# Designing a minibinder for a transposase DDE domain protein

The target is a transposase IS204/IS1001/IS1096/IS1165 DDE domain-containing protein.

Target sequence: MTDIAHQLAISTSTVIRNHFLKYDRSVRCRVKIITMDMFSPYYDLAKQIFPSAKIVLDRFHIVQHLSCAMSRVRVQIMNQFERKSHEYKAIKHYWKLIQQDSRKLSDKRFYRPTFRMHLTNKEILDKHLSYSEDLKHYYNLYQLLLFHFQNKEPDKFFGSMENNLI

Starting binder: NESEEKEKEEIKAMRKKIKDGKKQYEDSEKERQELLEEAKNSGGEEREYLLDQAENIDAQQAMLWESMMVLAFELAARILKLRNQ

All structures and outcomes here are computed predictions, plausible but not confirmed by measurement.

## Around the target's C-terminal tail

Q: A76, in the binder's second helix, rests on target Y138. How does A76P affect the thermodynamic favourability of binding?

A: It is predicted to go up, and this candidate becomes the current lead. P76 keeps target Y138 and adds Y142 and L165. Proline usually strains a helix, but here the extra nonpolar contact may outweigh that cost.

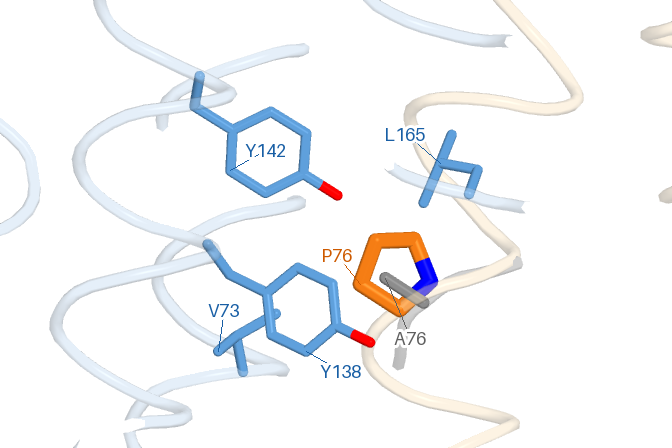
A76P, with the old side chain in gray, the new one in orange, and target V73, Y138, Y142 and L165 in blue. Throughout, dashed lines are the polar contacts of just the one model drawn; the text goes by what most predictions agree on, which may be fewer bonds.

Q: Binder L75 only grazes target L165. Where does L75H belong: stronger binder, weaker binder, or no change?

A: Weaker binder, by prediction. H75 makes fuller contact with target L165, so the cost may lie in histidine's greater polarity or lower helix preference.

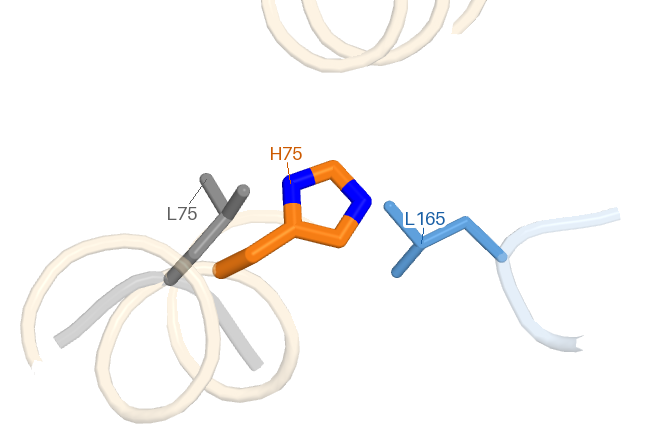
L75H beside target L165.

Q: R15, in the binder's first helix, hydrogen-bonds to the backbone of target L165 and touches I166. Does R15F compromise binding?

A: Yes, predicted binding is compromised. F15 lies against both target residues, but that probably cannot repay the lost hydrogen bond.

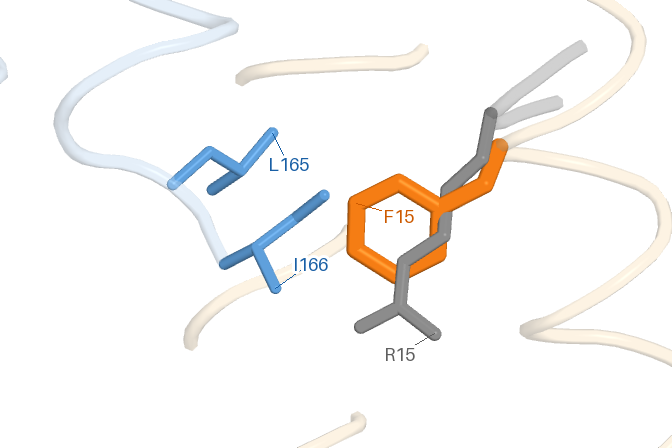
R15F beside target L165 and I166.

## Along the binder's second helix

Q: Binder W65 lies against target F149, K152, P154, F157 and F158. Will W65Q let the binder engage more strongly?

A: No, about as strongly in the model, so the current lead stays. Q65 still reaches the target's phenylalanines, suggesting that this patch does not require a large ring.

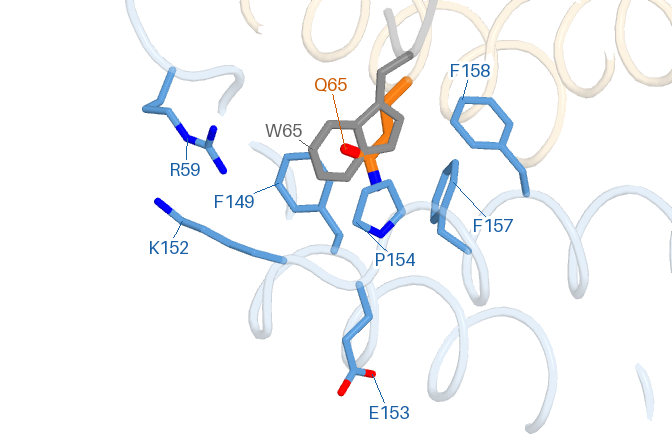
W65Q among target F149, K152, P154, F157 and F158.

Q: Binder A59 touches target Y43, while binder N84 hydrogen-bonds to target Q76 and Q80. Is A59Q/N84F a better binder, a worse binder, or equivalent?

A: A worse binder, as computed. Q59 gains a hydrogen bond to target Y43, while F84 trades its hydrogen bonds for packing against target Q76, I77 and Q80. That trade may be costly, but neither replacement is tested alone.

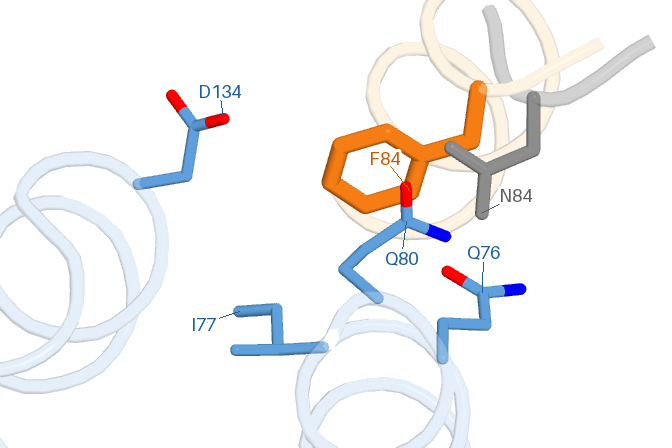
N84F beside target Q76, I77 and Q80.

Q: Binder I79 brushes target Y138, and binder K81 rests on target Q76. What does I79F/K81L do to the favourability of binding?

A: It goes down in the prediction. F79 meets target L165, and the L81 backbone hydrogen-bonds to target Q76. Binder R15 loses its hold on the target's tail, which may contribute, though the blame cannot be divided between the replacements.

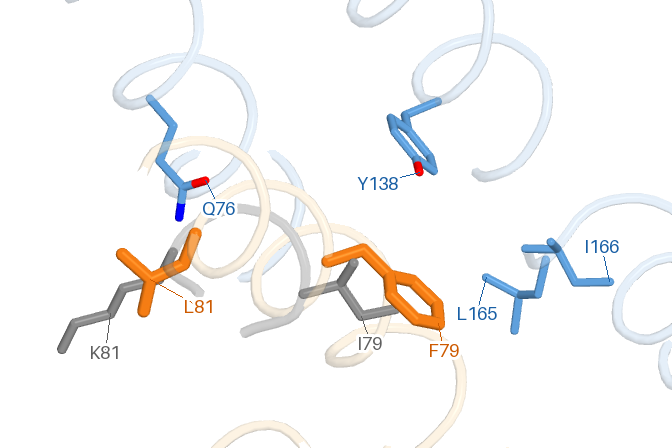
I79F/K81L with target Q76, Y138, L165 and I166.

Q: Binder A59 touches target Y43, and binder E66 contacts target M38 and F39, hydrogen-bonding to the latter's backbone. Is A59R/E66N stronger, weaker, or unchanged?

A: Far weaker, by prediction. R59 hydrogen-bonds to target Y43, while N66 touches target M38 and I62 but loses F39. A short polar group may suit these nonpolar surroundings poorly, although R59 could also be responsible.

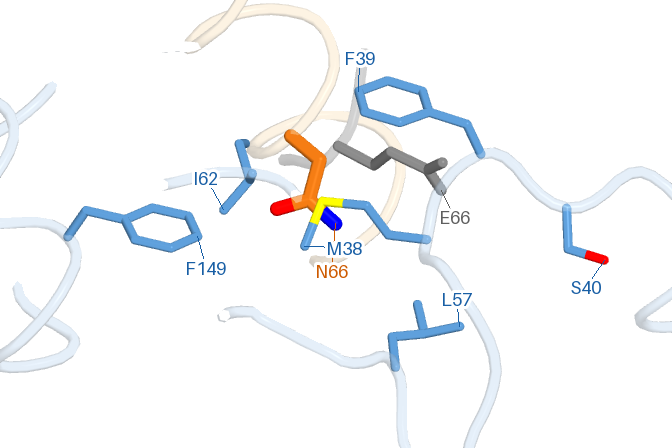
E66N near target M38, F39, I62 and F149.

Q: Binder F73 sits against target F39, I62, H65, L66 and A69. Does F73L compromise binding?

A: Yes, modelled binding suffers. L73 keeps only target L66 from that set and picks up Y138 and Y142. The smaller side chain probably fills the space between the target's helices less well.

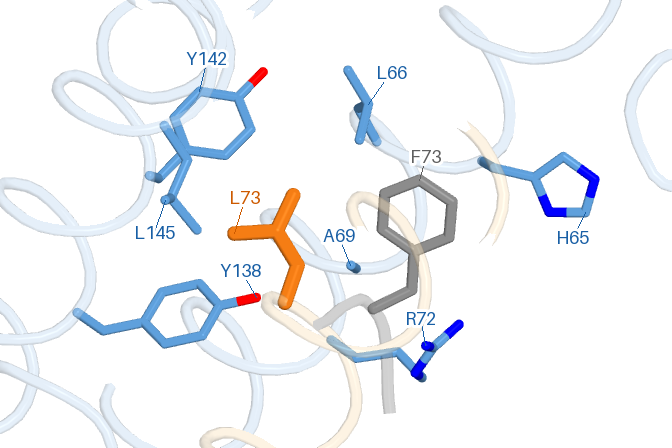
F73L among target H65, L66, A69, Y138 and Y142.

Q: Binder E66 contacts target M38 and F39. Will E66Y let the binder engage more strongly?

A: No, it is expected to bind about as strongly, and is not kept. Y66 adds target I62, H65 and F149, and its hydrogen bond moves from the backbone of target F39 to that of I62. These wider contacts do not explain the unchanged result.

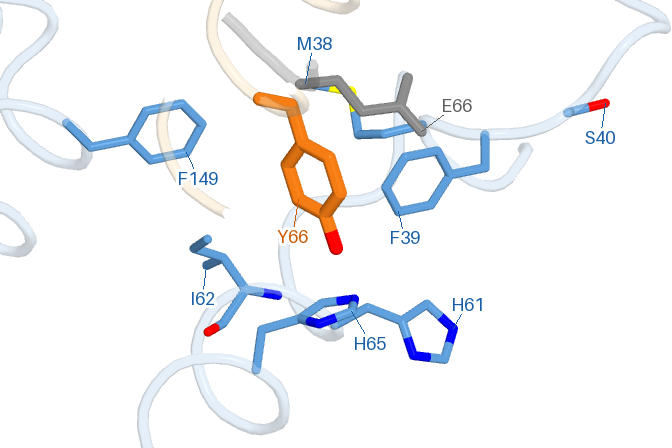
E66Y among target M38, F39, I62, H65 and F149.

Q: Binder L75 has only a glancing contact with target L165. Is L75V better, worse, or equivalent?

A: A far worse binder, as modelled. V75 has no stable target contact, but so small a loss hardly explains the drop. Valine, like histidine, favours helices less than leucine, so L75 may support the binder's own structure.

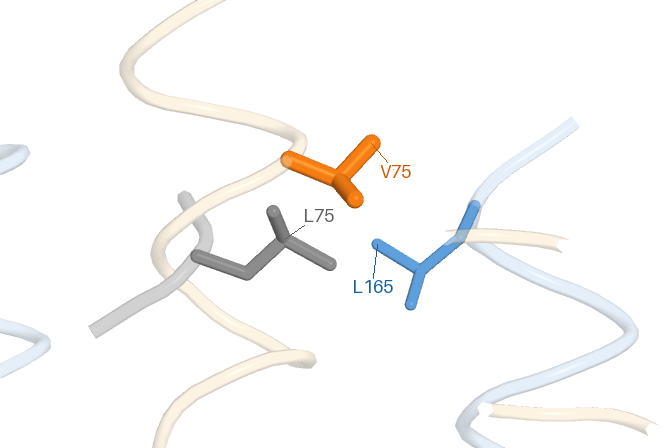
L75V near target L165.

Q: Binder L64 leans on target F158. How does L64V affect the favourability of binding?

A: It is essentially unaffected in the prediction, and the current lead stays. V64 makes no lasting contact with the target, suggesting that this one matters little.

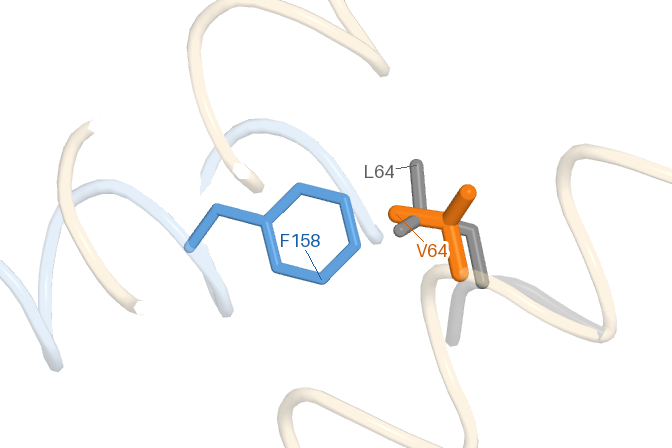
L64V near target F158.

Q: Binder W65 covers the patch around target F149 and F157, and binder E66 meets target M38 and F39. Where does W65Q/E66L fall: stronger, weaker, or no change?

A: Stronger, by prediction, and both replacements join P76 in the current lead. The binder shifts on the target, putting Q65 against target F149 and F157, and its L66 against target I62 and F149. Since W65Q alone changes little, the gain probably comes from matching leucine to a nonpolar patch, perhaps with help from Q65.

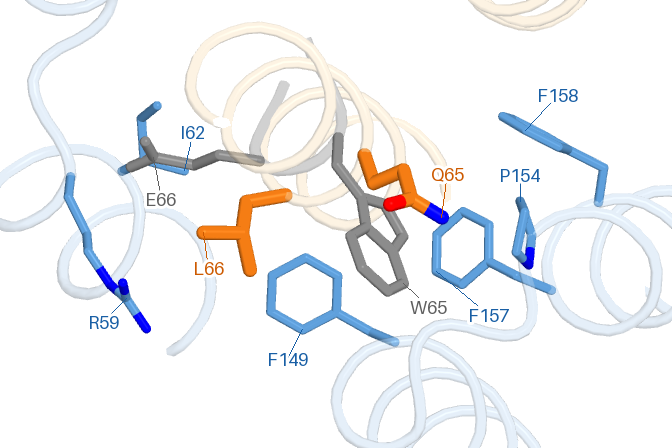
W65Q/E66L, with the old binder laid onto the new pose, near target I62, F149 and F157.

## Around target F158, M161 and Y138

Q: Binder L64 now skims target L57, and binder A72 touches target M161 and L165. Does L64A/A72E compromise binding?

A: Yes, computed binding weakens. A64 has no stable target contact, while E72 keeps target M161 and hydrogen-bonds to N164. Placing a charge in a largely nonpolar pocket is a likely cost, though A72E is not tested alone.

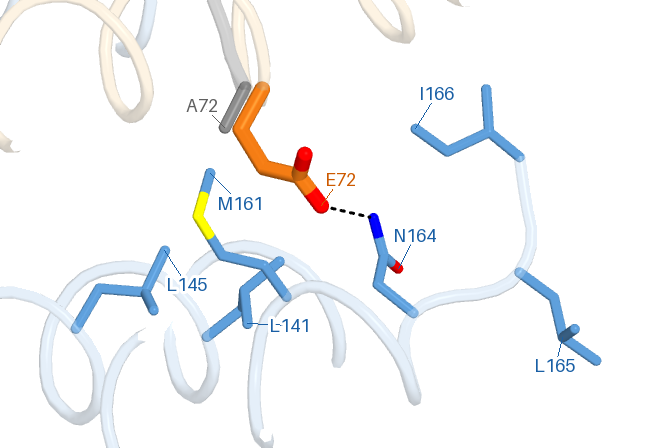
A72E among target L141, L145, M161, N164 and L165.

Q: K22, in the binder's first helix, touches target F158 and forms a salt bridge with target E162. Will K22Q make the binder engage more strongly?

A: No, about as strongly by prediction, and K22 stays. Q22 keeps target F158 but loses the salt bridge. That bridge may be worth little, or new contacts along the first helix may compensate.

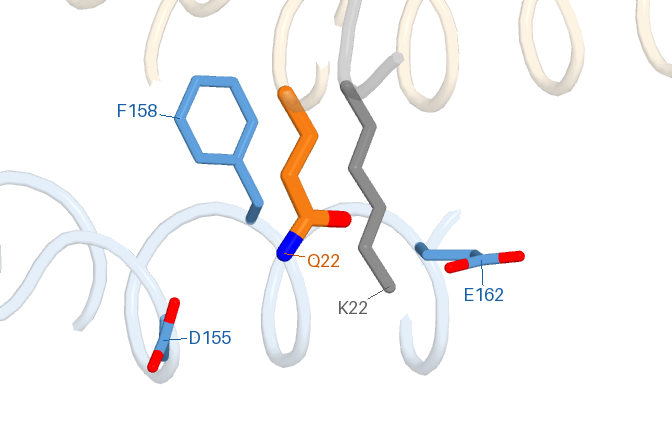
K22Q near target D155, F158 and E162.

Q: Binder F73 now nestles among target A69, M70, V73, Y138, L141, Y142 and L145. Is F73V better, worse, or equivalent?

A: A worse binder in the model. Valine reaches only target A69, M70 and Y138. As with leucine, it seems too small for the space the ring fills.

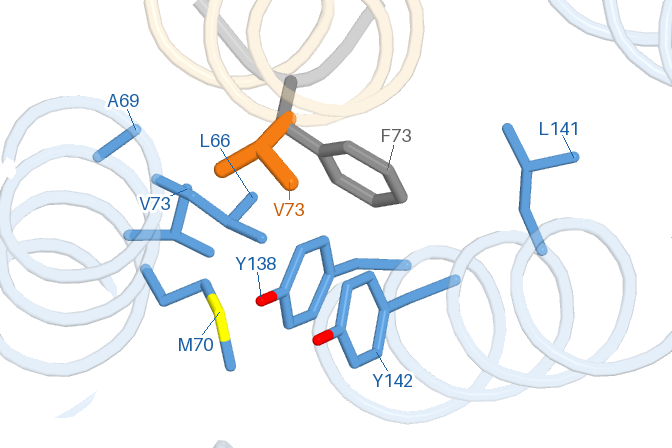
F73V among target A69, M70, Y138, L141 and Y142.

Q: Binder A72 touches target M161 and L165. How does A72F affect the thermodynamic favourability of binding?

A: It is predicted to rise, and F72 enters the current lead. The ring keeps both contacts and extends to target L141, L145 and N164, apparently filling nonpolar space that alanine leaves empty.

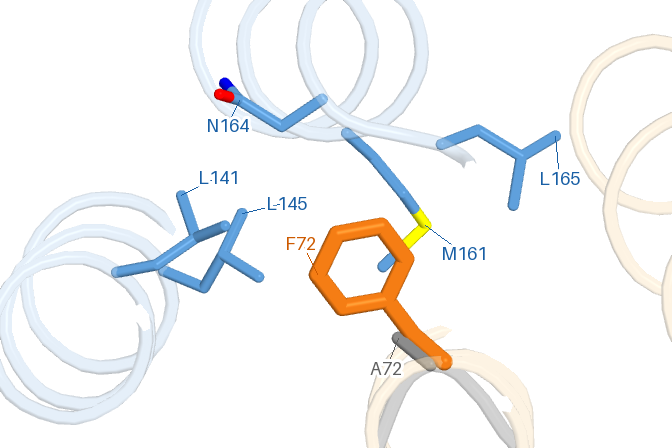
A72F among target L141, L145, M161, N164 and L165.

Q: Binder Q65 touches target F149 and F157, and binder M69 reaches target L66, L145, L146, F157 and M161. Is Q65F/M69I stronger, weaker, or unchanged?

A: Weaker, as computed, and the pose moves. F65 adds target I62, but I69 retains only target L66 and F157. Losing methionine's long, flexible reach may be the cause, though the two effects cannot be separated.

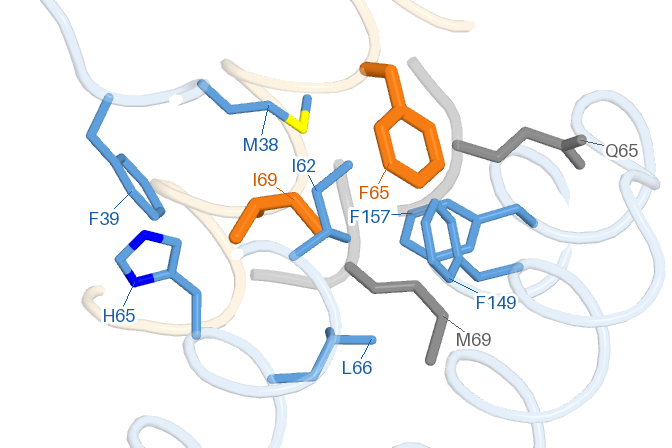
Q65F/M69I near target I62, L66, F149 and F157.

Q: Binder F72 contacts target L141, L145, M161, N164 and L165. Does F72L compromise binding?

A: Yes, predicted binding is compromised, so F72 stays. L72 touches only target M161 and L165, as alanine does, suggesting that this pocket needs reach as well as nonpolar character.

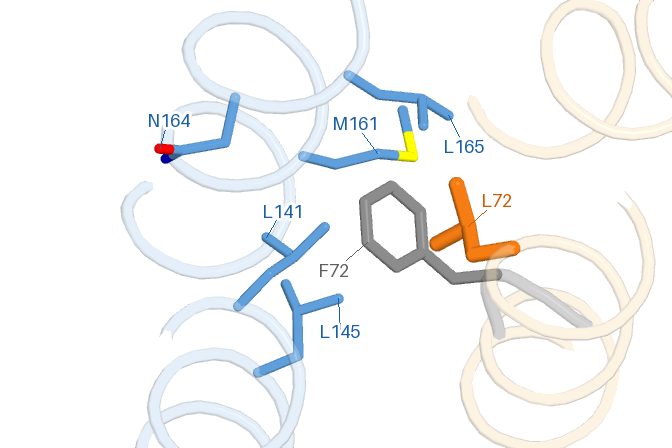
F72L among target L141, L145, M161, N164 and L165.

## The whole interface

The best candidate carries W65Q/E66L/A72F/A76P and is predicted to bind far better than the starting design.

Final binder: NESEEKEKEEIKAMRKKIKDGKKQYEDSEKERQELLEEAKNSGGEEREYLLDQAENIDAQQAMLQLSMMVLFFELPARILKLRNQ

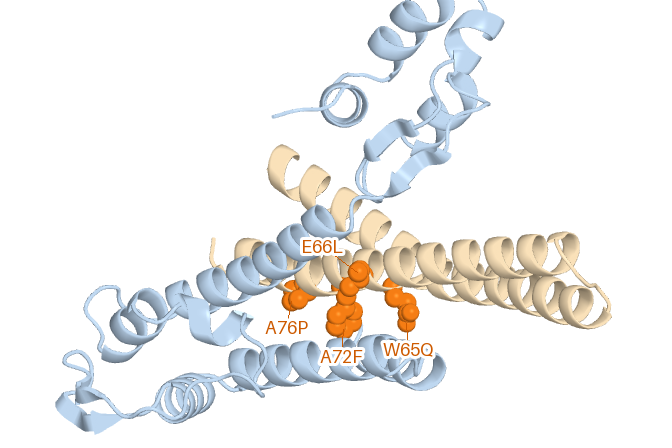
The final complex, with the target pale blue, the binder pale orange, and side chains that differ from the start as orange spheres.

The predictions favour a nonpolar face on the binder's second helix. Phenylalanine at binder position 72 reaches target L141, L145 and M161, and another at 73 fills the space by target M70, Y138 and Y142. Proline suits position 76. On evidence from paired replacements, leucine suits 66, against target I62 and F149, and methionine is worth keeping at 69. Glutamine is enough at 65.

Around this core, the predictions favour keeping binder R15 for its hydrogen bond to the target's tail, probably N84 for its bonds to target Q76, and L75 despite its scant contact. They argue against smaller side chains at 72 or 73, histidine or valine at 75, and swapping the hydrogen-bonding residues at the edges for aromatic rings. Less certainly, they also disfavour a charge at 72 and asparagine at 66.